# Antibody Fv variants against a gammaproteobacterial addiction module protein

A lone tyrosine, set in a helix and within reach of both antibody chains, marked the binding site on the target, an addiction module protein from Gammaproteobacteria. Nothing was measured in the laboratory: all structures and outcomes were computed.

Target sequence: MSAQTLRQQVHHIADELPPEATWDDVLYQVELHASIERGLAQVRAGNTIPAEDVRAQLQAELKATQ

Starting Fv: VH: QVQLQESGPGLVKPSQTLSLTCSFSGFSLSSSSVADGWIRQPSGKGLEWLAHIRSSGTKYYNPSLKSRLTISKDTSKNQVSLKITSVTAADTAVYFCARVNLRIYALDSWGQGTLVTVSS VL: DIQMTQSTSSLSASVGDRVTITCRASQSIYDTLNWYQQKPGKAVKLLIYWAAVLHSGVPSRFSGSGSGTDYTLTISSLQQEDFATYFCQQFSIFQQTFGQGTKLEIK

Predicted structure:
């Protein structure tokens, strides 16, 4: 992925923010696009996609230790 | 296992408020990884997203309908409710409740829907 | 706002056929696209997320592809139980937009 392509995607996220959007919304949208890129790169490399339930469990465990 | 069931009035007169309740089991809205939302389908037409609500209480509404919609939750009862004010015949549809999986960014479990007819 | 168009509203096919259903976004959506299957009397099922990732429990004859504005759902060998209506959906935390649906019928 080129730097121009990433820049275009970041501009797209910014352009679609409604007036009431929060930093949490921005972080969520950035994480969405990053997760898609990582997941599709795994598929192209012939690997399986990690289950979202596994990610949810790990994140819940990290949250619980705070 | 995840299950969702819609409950509604069946028939509503024009200009009244339509109230819907989603009762679910197998997950909780106490988790930041899920949300619950509403989708409708007029007869012979496509799906239209209405609203969803996160565990934090943050609400998101379809911009074209926002002035008429109110979504709310009762986490302890595993319920999410939707109200649509000033209904017309255009609001006649099957109404679906669905779980939003915020880790895969998709609606991964749906209720079977409940028909609401707006008629005088 | 982003709009999703499924230009074919109805498609006829026979068991064993390879079927392709298309979906077009009004602007680039960067693979934030899901596919759903709807049958009368049954709950809607998620088939594909992130444009190309098969949801758990979905038969491998289903696949998704595309990028930018143009996306497709393919059924490699149609089965009797695959006769249904298929919807694409663009997802963001702010709003969700569905295509009009494509009904797949027995020829």
């Amino acid at each position: 992925m080129s730097a121009q392509t990433l820049r275009q995607q970041v501009h797209h996220i910014a352009d679609e923010l409604p007036p009431e959007a929060t930093w949490d919304d921005v972080l969520y949208q950035v994480e969405l696009h990053a997760s898609i890129e990582r997941g599709l790169a795994q598929v192209r490399a012939g690997n399986t996609i990690p289950a979202e339930d596994v990610r949810a469990q790990l994140q819940a465990e990290l949250k619980a230790t705070q | 296992q995840v299950q969702l069931q819609e409950s509604g009035p069946g028939l509503v007169k024009p200009s009244q408020t339509l109230s819907l309740t989603c009762s679910f089991s197998g997950f909780s809205l106490s988790s930041s990884s899920v949300a619950d939302g509403w989708i409708r389908q007029p007869s012979g037409k496509g799906l239209e997203w209405l609203a969803h609500i996160r565990s934090s209480g943050t609400k998101y509404y379809n911009p074209s309908l926002k002035s008429r919609l109110t979504i709310s939750k009762d986490t302890s009862k595993n319920q999410v409710s939707l109200k649509i004010t000033s209904v017309t015949a255009a609001d006649t549809a099957v109404y679906f409740c669905a779980r939003v999986n915020l880790r895969i960014y998709a609606l991964d479990s749906w209720g079977q829907g409940t028909l609401v007819t707006v008629s005088s | 706002d982003i709009q999703m168009t499924q230009s074919t509203s109805s498609l006829s096919a026979s068991v064993g056929d390879r079927v392709t259903i298309t979906c077009r976004a009004s602007q680039s959506i960067y693979d934030t696209l899901n596919w759903y299957q709807q049958k009368p009397g049954k709950a809607v099922k998620l088939l594909i997320y992130w444009a190309a990732v098969l949801h758990s429990g979905v038969p491998s004859r289903f696949s998704g592809s595309g990028s930018g504005t143009d996306y497709t759902l393919t059924i490699s060998s149609l089965q009797q139980e695959d006769f249904a209506t298929y919807f694409c959906q663009q997802f963001s935390i702010f709003q969700q937009t569905f295509g009009q649906g494509t009904k797949l019928e027995i020829k």

Binder residues carry the prefix HC (heavy chain) or LC (light chain) and are numbered sequentially along each chain, not by an antibody scheme.

In the starting model, HC L102, HC Y105 and LC I93 surrounded that tyrosine, target Y28. LC F94 lay against the target loop around P18, LC Y30 reached target H12, and LC W50 covered target S35, I36 and G39. Each variant was compared with the working design, the best obtained up to that point.

## 1. LC Y30S

The consequence of LC Y30S was greatly weakened predicted binding. This CDR-L1 tyrosine had rested against target Q9, H12 and H33, and with serine the complex could not be modelled reliably. Serine was probably too short to bridge these residues.

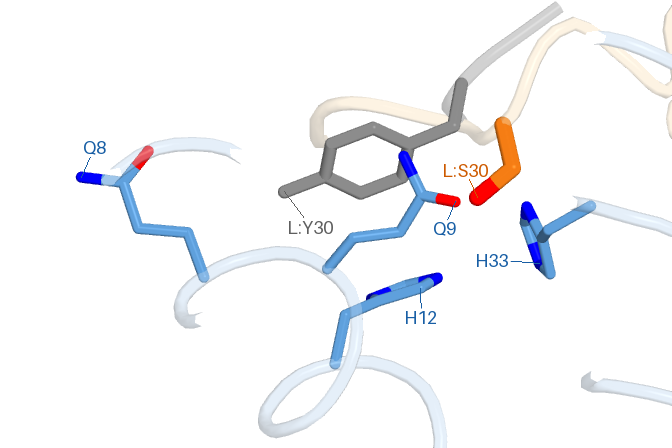
LC Y30S overlaid on the earlier pose near target Q8, Q9, H12 and H33, with the old side chain gray, the new one orange and target residues blue. These views use one predicted model apiece and draw its polar contacts as dashes; some don't hold up in repeat predictions, and the text doesn't count them.

## 2. LC I29L

With LC I29L, the binder was predicted to hold the target far less strongly. This CDR-L1 isoleucine had no consistent target contact, and the variant had no dependable pose, so contacts did not explain the loss. The altered branching may have disturbed the loop bearing LC Y30.

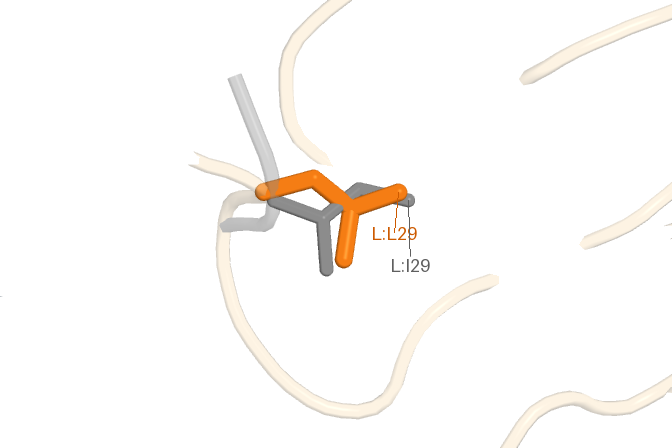
LC I29L overlaid on the earlier pose, with no target residue near enough to draw.

## 3. HC Y105R and LC Y30F

HC Y105R and LC Y30F, placed in the working design, shifted predicted binding very unfavorably. HC Y105 in CDR-H3 had lain against target Y28 and L32, and the variant's placement was uncertain. Either a charge beside those hydrophobic residues or the loss of the LC Y30 hydroxyl could have been responsible.

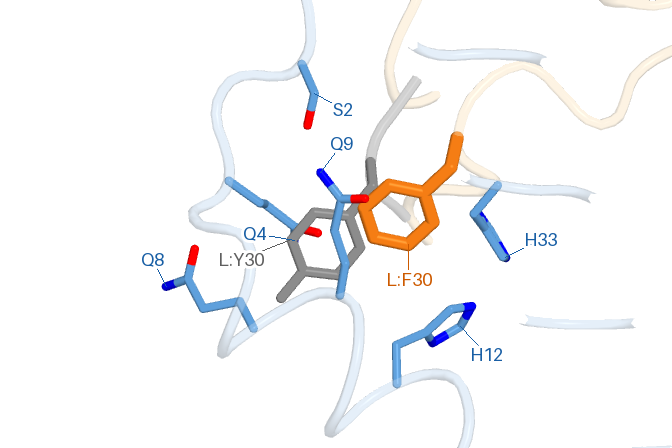
LC Y30F with target Q8, Q9, H12 and H33.

## 4. HC S33T and HC Y105L

After HC S33T and HC Y105L, the computed affinity was lower. HC S33 in CDR-H1 had made no lasting target contact, while the leucine replaced an aromatic ring beside target Y28 and L32. No reliable pose emerged, and neither mutation could be blamed alone. The starting Fv remained the working design.

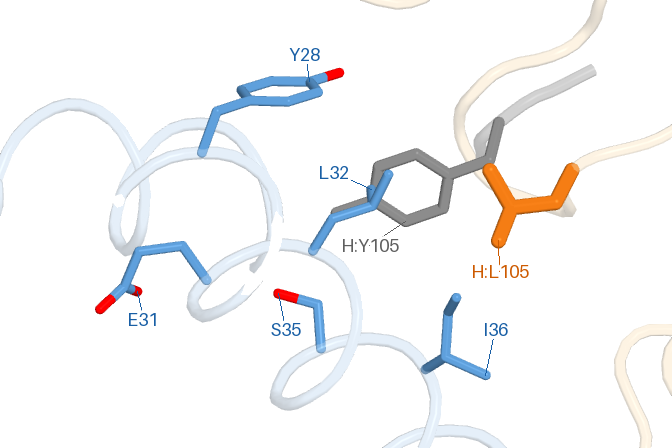
HC Y105L with target Y28, E31, L32, S35 and I36.

## 5. LC D31H

As for LC D31H, the variant was predicted to bind more tightly, and it became the working design. This CDR-L1 position touched target L40 both before and after, although the pose moved. A largely neutral imidazole ring plausibly suited the leucine better than a carboxylate, which is costly to shield from water.

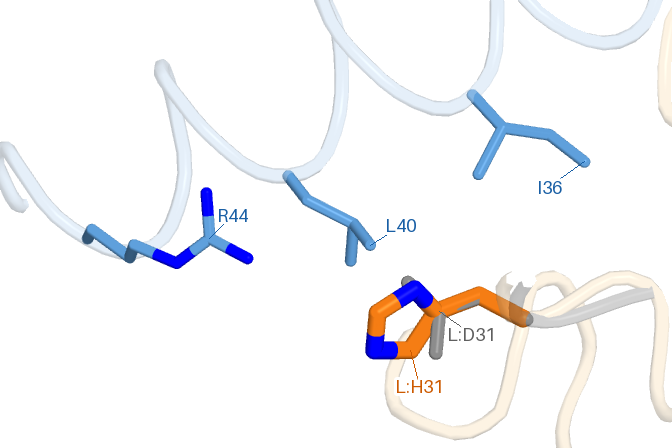
LC D31H with target I36, L40 and R44.

## 6. HC N101K and LC T32Q

HC N101K with LC T32Q resulted in weaker predicted binding. HC N101 had lacked a stable contact, and the lysine only grazed target Q57. LC T32 had leaned on target I36, whereas the longer glutamine met target H33 and hydrogen-bonded to it.

In the altered pose, LC F91 gained target I36 and LC I93 gained target D25, but HC Y105 lost target S35 and LC Y30 lost target H33. The new interactions apparently did not repay those displaced.

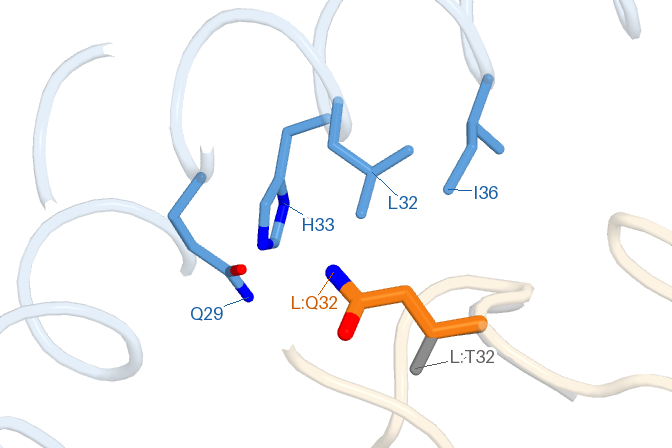
LC T32Q with target Q29, L32, H33 and I36.

## 7. LC Y30Q and LC F91V

Carrying LC Y30Q and LC F91V, the Fv was expected to bind far less strongly. LC Y30 had contacted target Q9, H12 and H33, and LC F91 in CDR-L3 had touched target L32. The variant could not be placed with confidence. Removing both rings probably cost packing surface, although their contributions were not separated.

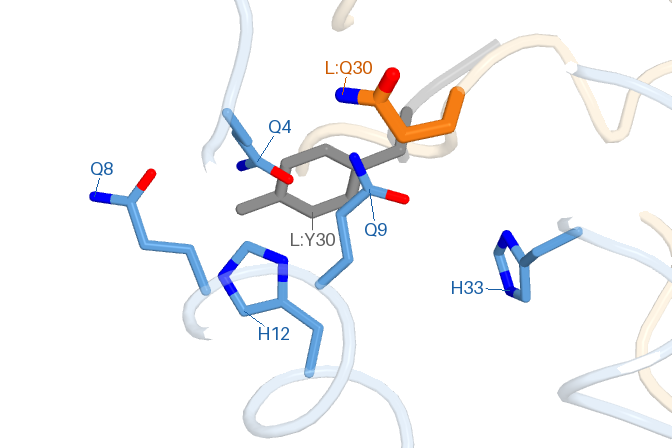
LC Y30Q with target Q4, Q8, Q9, H12 and H33.

## 8. HC K59A and LC F91Y

Introducing HC K59A and LC F91Y shifted modelled binding favorably, and both were carried forward. Neither lysine nor alanine at HC 59, in CDR-H2, engaged the target consistently. LC Y91 kept the contact with target L32 and added packing and a hydrogen bond with target Y28, an interaction suited to its new hydroxyl.

Elsewhere, HC N101, LC H31 and LC V53 gained target V54, I36 and V43, respectively, while HC Y105 lost its hydrogen bond to target S35. This variant alone could not apportion the benefit.

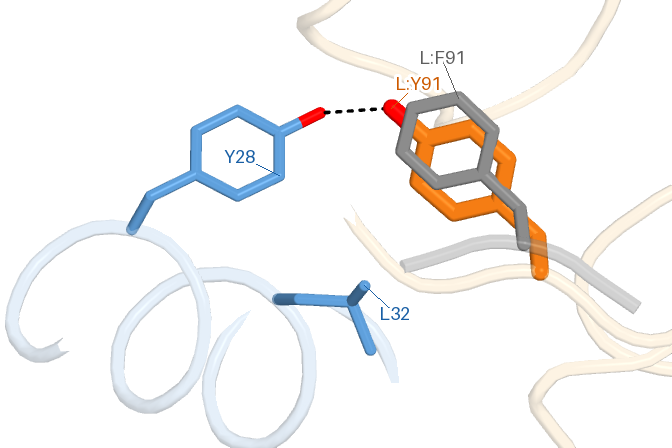
LC F91Y with target Y28 and L32.

## 9. LC Y91F

After the reversion LC Y91F, the predicted affinity was lower. Phenylalanine no longer engaged target Y28 and only brushed target L32. The pose changed, separating HC N101 from target V54 and LC Y30 from target Q8, and breaking a hydrogen bond between LC Y49 and target E52. Because HC A59 was retained, this comparison isolated the hydroxyl, which probably helped anchor the pose through target Y28. LC Y91 was kept.

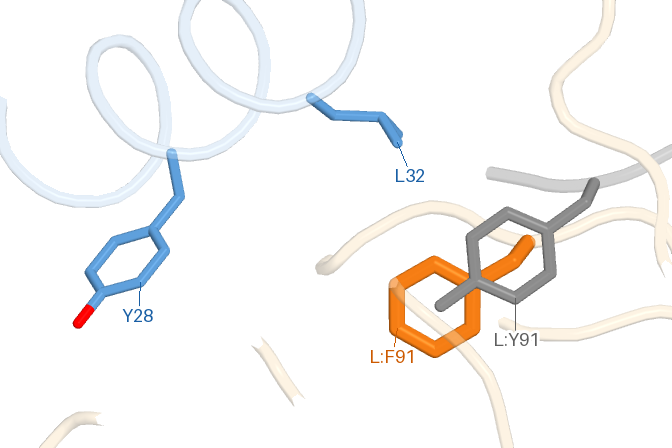
LC Y91F with target Y28 and L32.

## 10. HC Y105G

In the case of HC Y105G, modelled binding was tighter, and the mutation joined the working design. The tyrosine had packed against target Y28, L32 and S35, whereas glycine hardly reached target Y28 and L32. HC N101, LC Y30 and LC H31 also lost target V54, H33 and I36, respectively.

These losses did not explain the gain. Glycine may have relieved crowding or allowed a different CDR-H3 backbone shape, which the arginine and leucine in the earlier paired variants would not have offered.

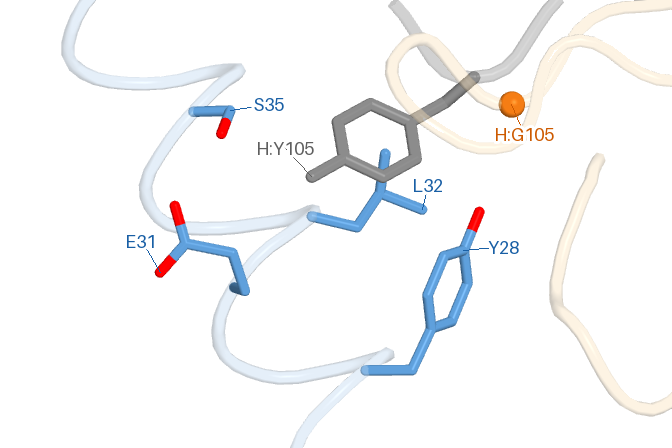
HC Y105G with target Y28, E31, L32 and S35.

## 11. LC Y30S

The consequence of LC Y30S in this newer background was a large loss of predicted binding. Packing against target Q8, Q9 and H12 gave way to a hydrogen bond with target Q4, the pose moved, and LC V53 left target I49. As in variant 1, a small polar group seemed unable to replace the ring's broad surface.

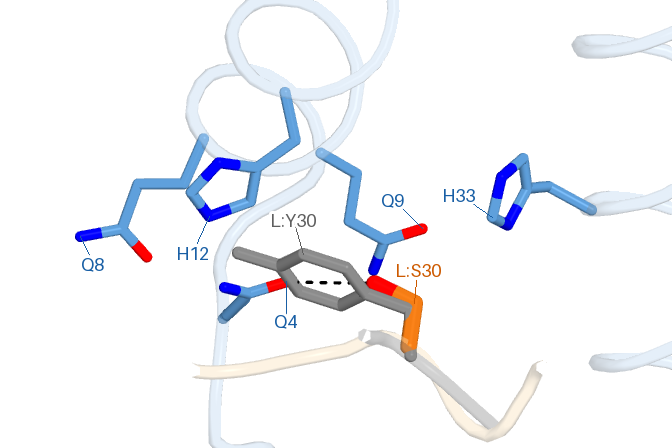
LC Y30S with target Q4, Q8, Q9, H12 and H33.

## 12. LC F94M

With LC F94M, the Fv was predicted to bind about as strongly as before. Methionine at this CDR-L3 position retained target P18, A21 and D25 but gave up target E16 and L17. Meanwhile, LC I2 met target E16, and LC Q27 hydrogen-bonded to target H12 and E16. A flexible hydrophobic side chain appeared adequate, perhaps helped by these additions. The working design kept phenylalanine.

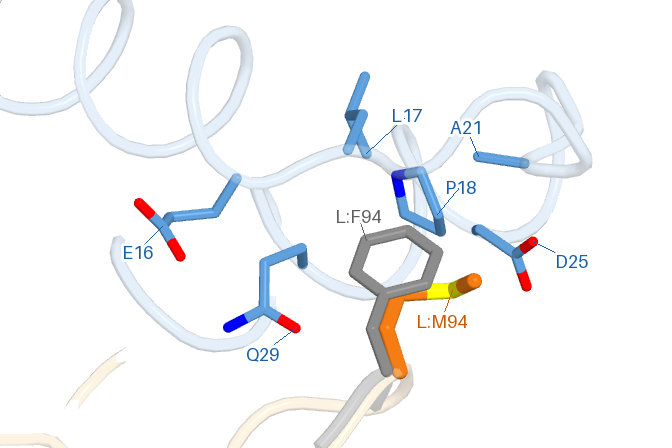
LC F94M with target E16, L17, P18, A21, D25 and Q29.

## 13. LC W50Y

LC W50Y, placed in the working design, left computed binding roughly where it was. The smaller ring in CDR-L2 still covered target S35, I36 and G39, although both it and LC V53 lost target I49. Covering the helix where glycine left room probably mattered more than reaching that loop residue. Tryptophan was retained.

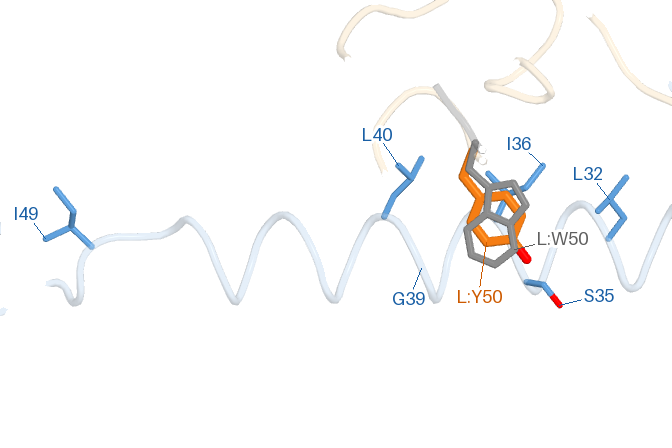
LC W50Y with target S35, I36, G39 and I49.

## 14. HC R103E and LC L33V

After HC R103E and LC L33V, the expected affinity was lower. HC R103 in CDR-H3 had lain along target Q57 and formed a salt bridge with target E61. In the shifted pose, glutamate only skimmed target L32. Charge reversal was a plausible cause, but an indirect effect of LC L33V remained possible, although neither residue there held a target contact.

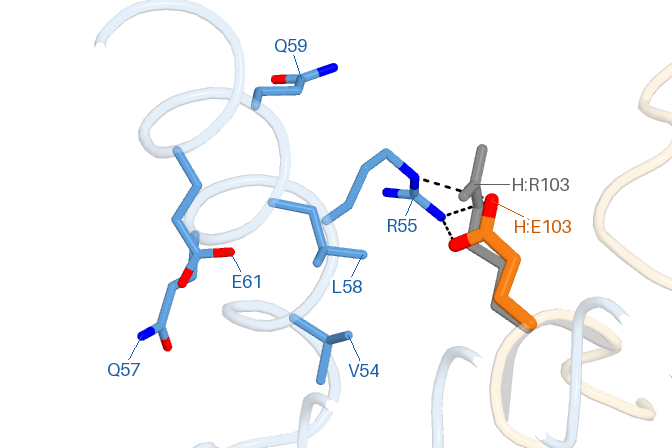
HC R103E with target V54, Q57, L58 and E61.

## 15. LC Y30T

As for LC Y30T, the variant was predicted to bind far more loosely. Threonine kept target Q9 and gained packing and a hydrogen bond with target H33, but lost target Q8 and H12. The pose moved, and LC W50 left target G39. Again, a new hydrogen bond apparently could not compensate for the missing ring.

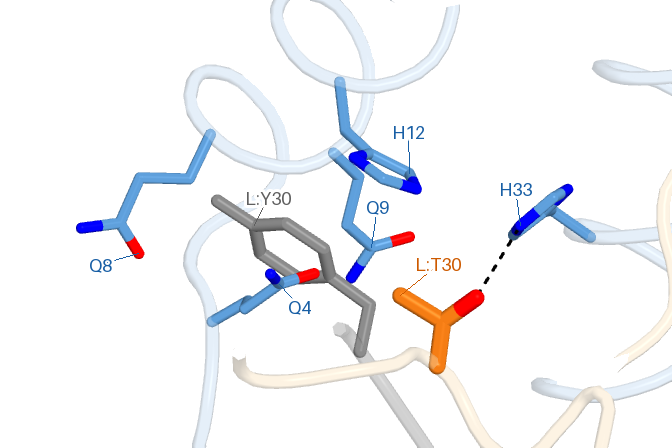
LC Y30T with target Q4, Q8, Q9, H12 and H33.

## Final design and preferences of the target

The best design was variant 10, which combined HC K59A, HC Y105G, LC D31H and LC F91Y. Its predicted binding was far better than that of the starting Fv, and its interface was modelled with confidence.

Final Fv: VH: QVQLQESGPGLVKPSQTLSLTCSFSGFSLSSSSVADGWIRQPSGKGLEWLAHIRSSGTAYYNPSLKSRLTISKDTSKNQVSLKITSVTAADTAVYFCARVNLRIGALDSWGQGTLVTVSS VL: DIQMTQSTSSLSASVGDRVTITCRASQSIYHTLNWYQQKPGKAVKLLIYWAAVLHSGVPSRFSGSGSGTDYTLTISSLQQEDFATYFCQQYSIFQQTFGQGTKLEIK

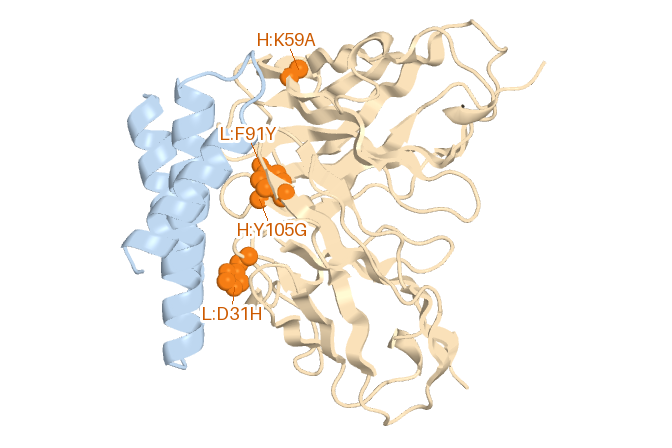
The final complex, with the target pale blue, the binder pale orange and the side chains that differ from the start shown as orange spheres.

The predictions favored an interface built largely on light-chain rings: tyrosine at LC 30 against target Q8, Q9 and H12, tyrosine at LC 91 hydrogen-bonded to target Y28, and histidine rather than aspartate at LC 31 beside target L40. LC 50 accepted tryptophan or tyrosine, and LC 94 accepted phenylalanine or methionine. In CDR-H3, they favored glycine at HC 105 and, less certainly, arginine at HC 103 opposite target E61. HC Y60, HC K66, HC L102 and LC I93 supplied polar links to target D25, E20, Y28 and Q29, respectively, but were never varied.

The predictions argued against small polar residues at LC 30, leucine at LC 29 and removal of the LC 91 hydroxyl. On the weaker evidence of paired mutations, they also disfavored glutamine at LC 32 and a negative charge at HC 103.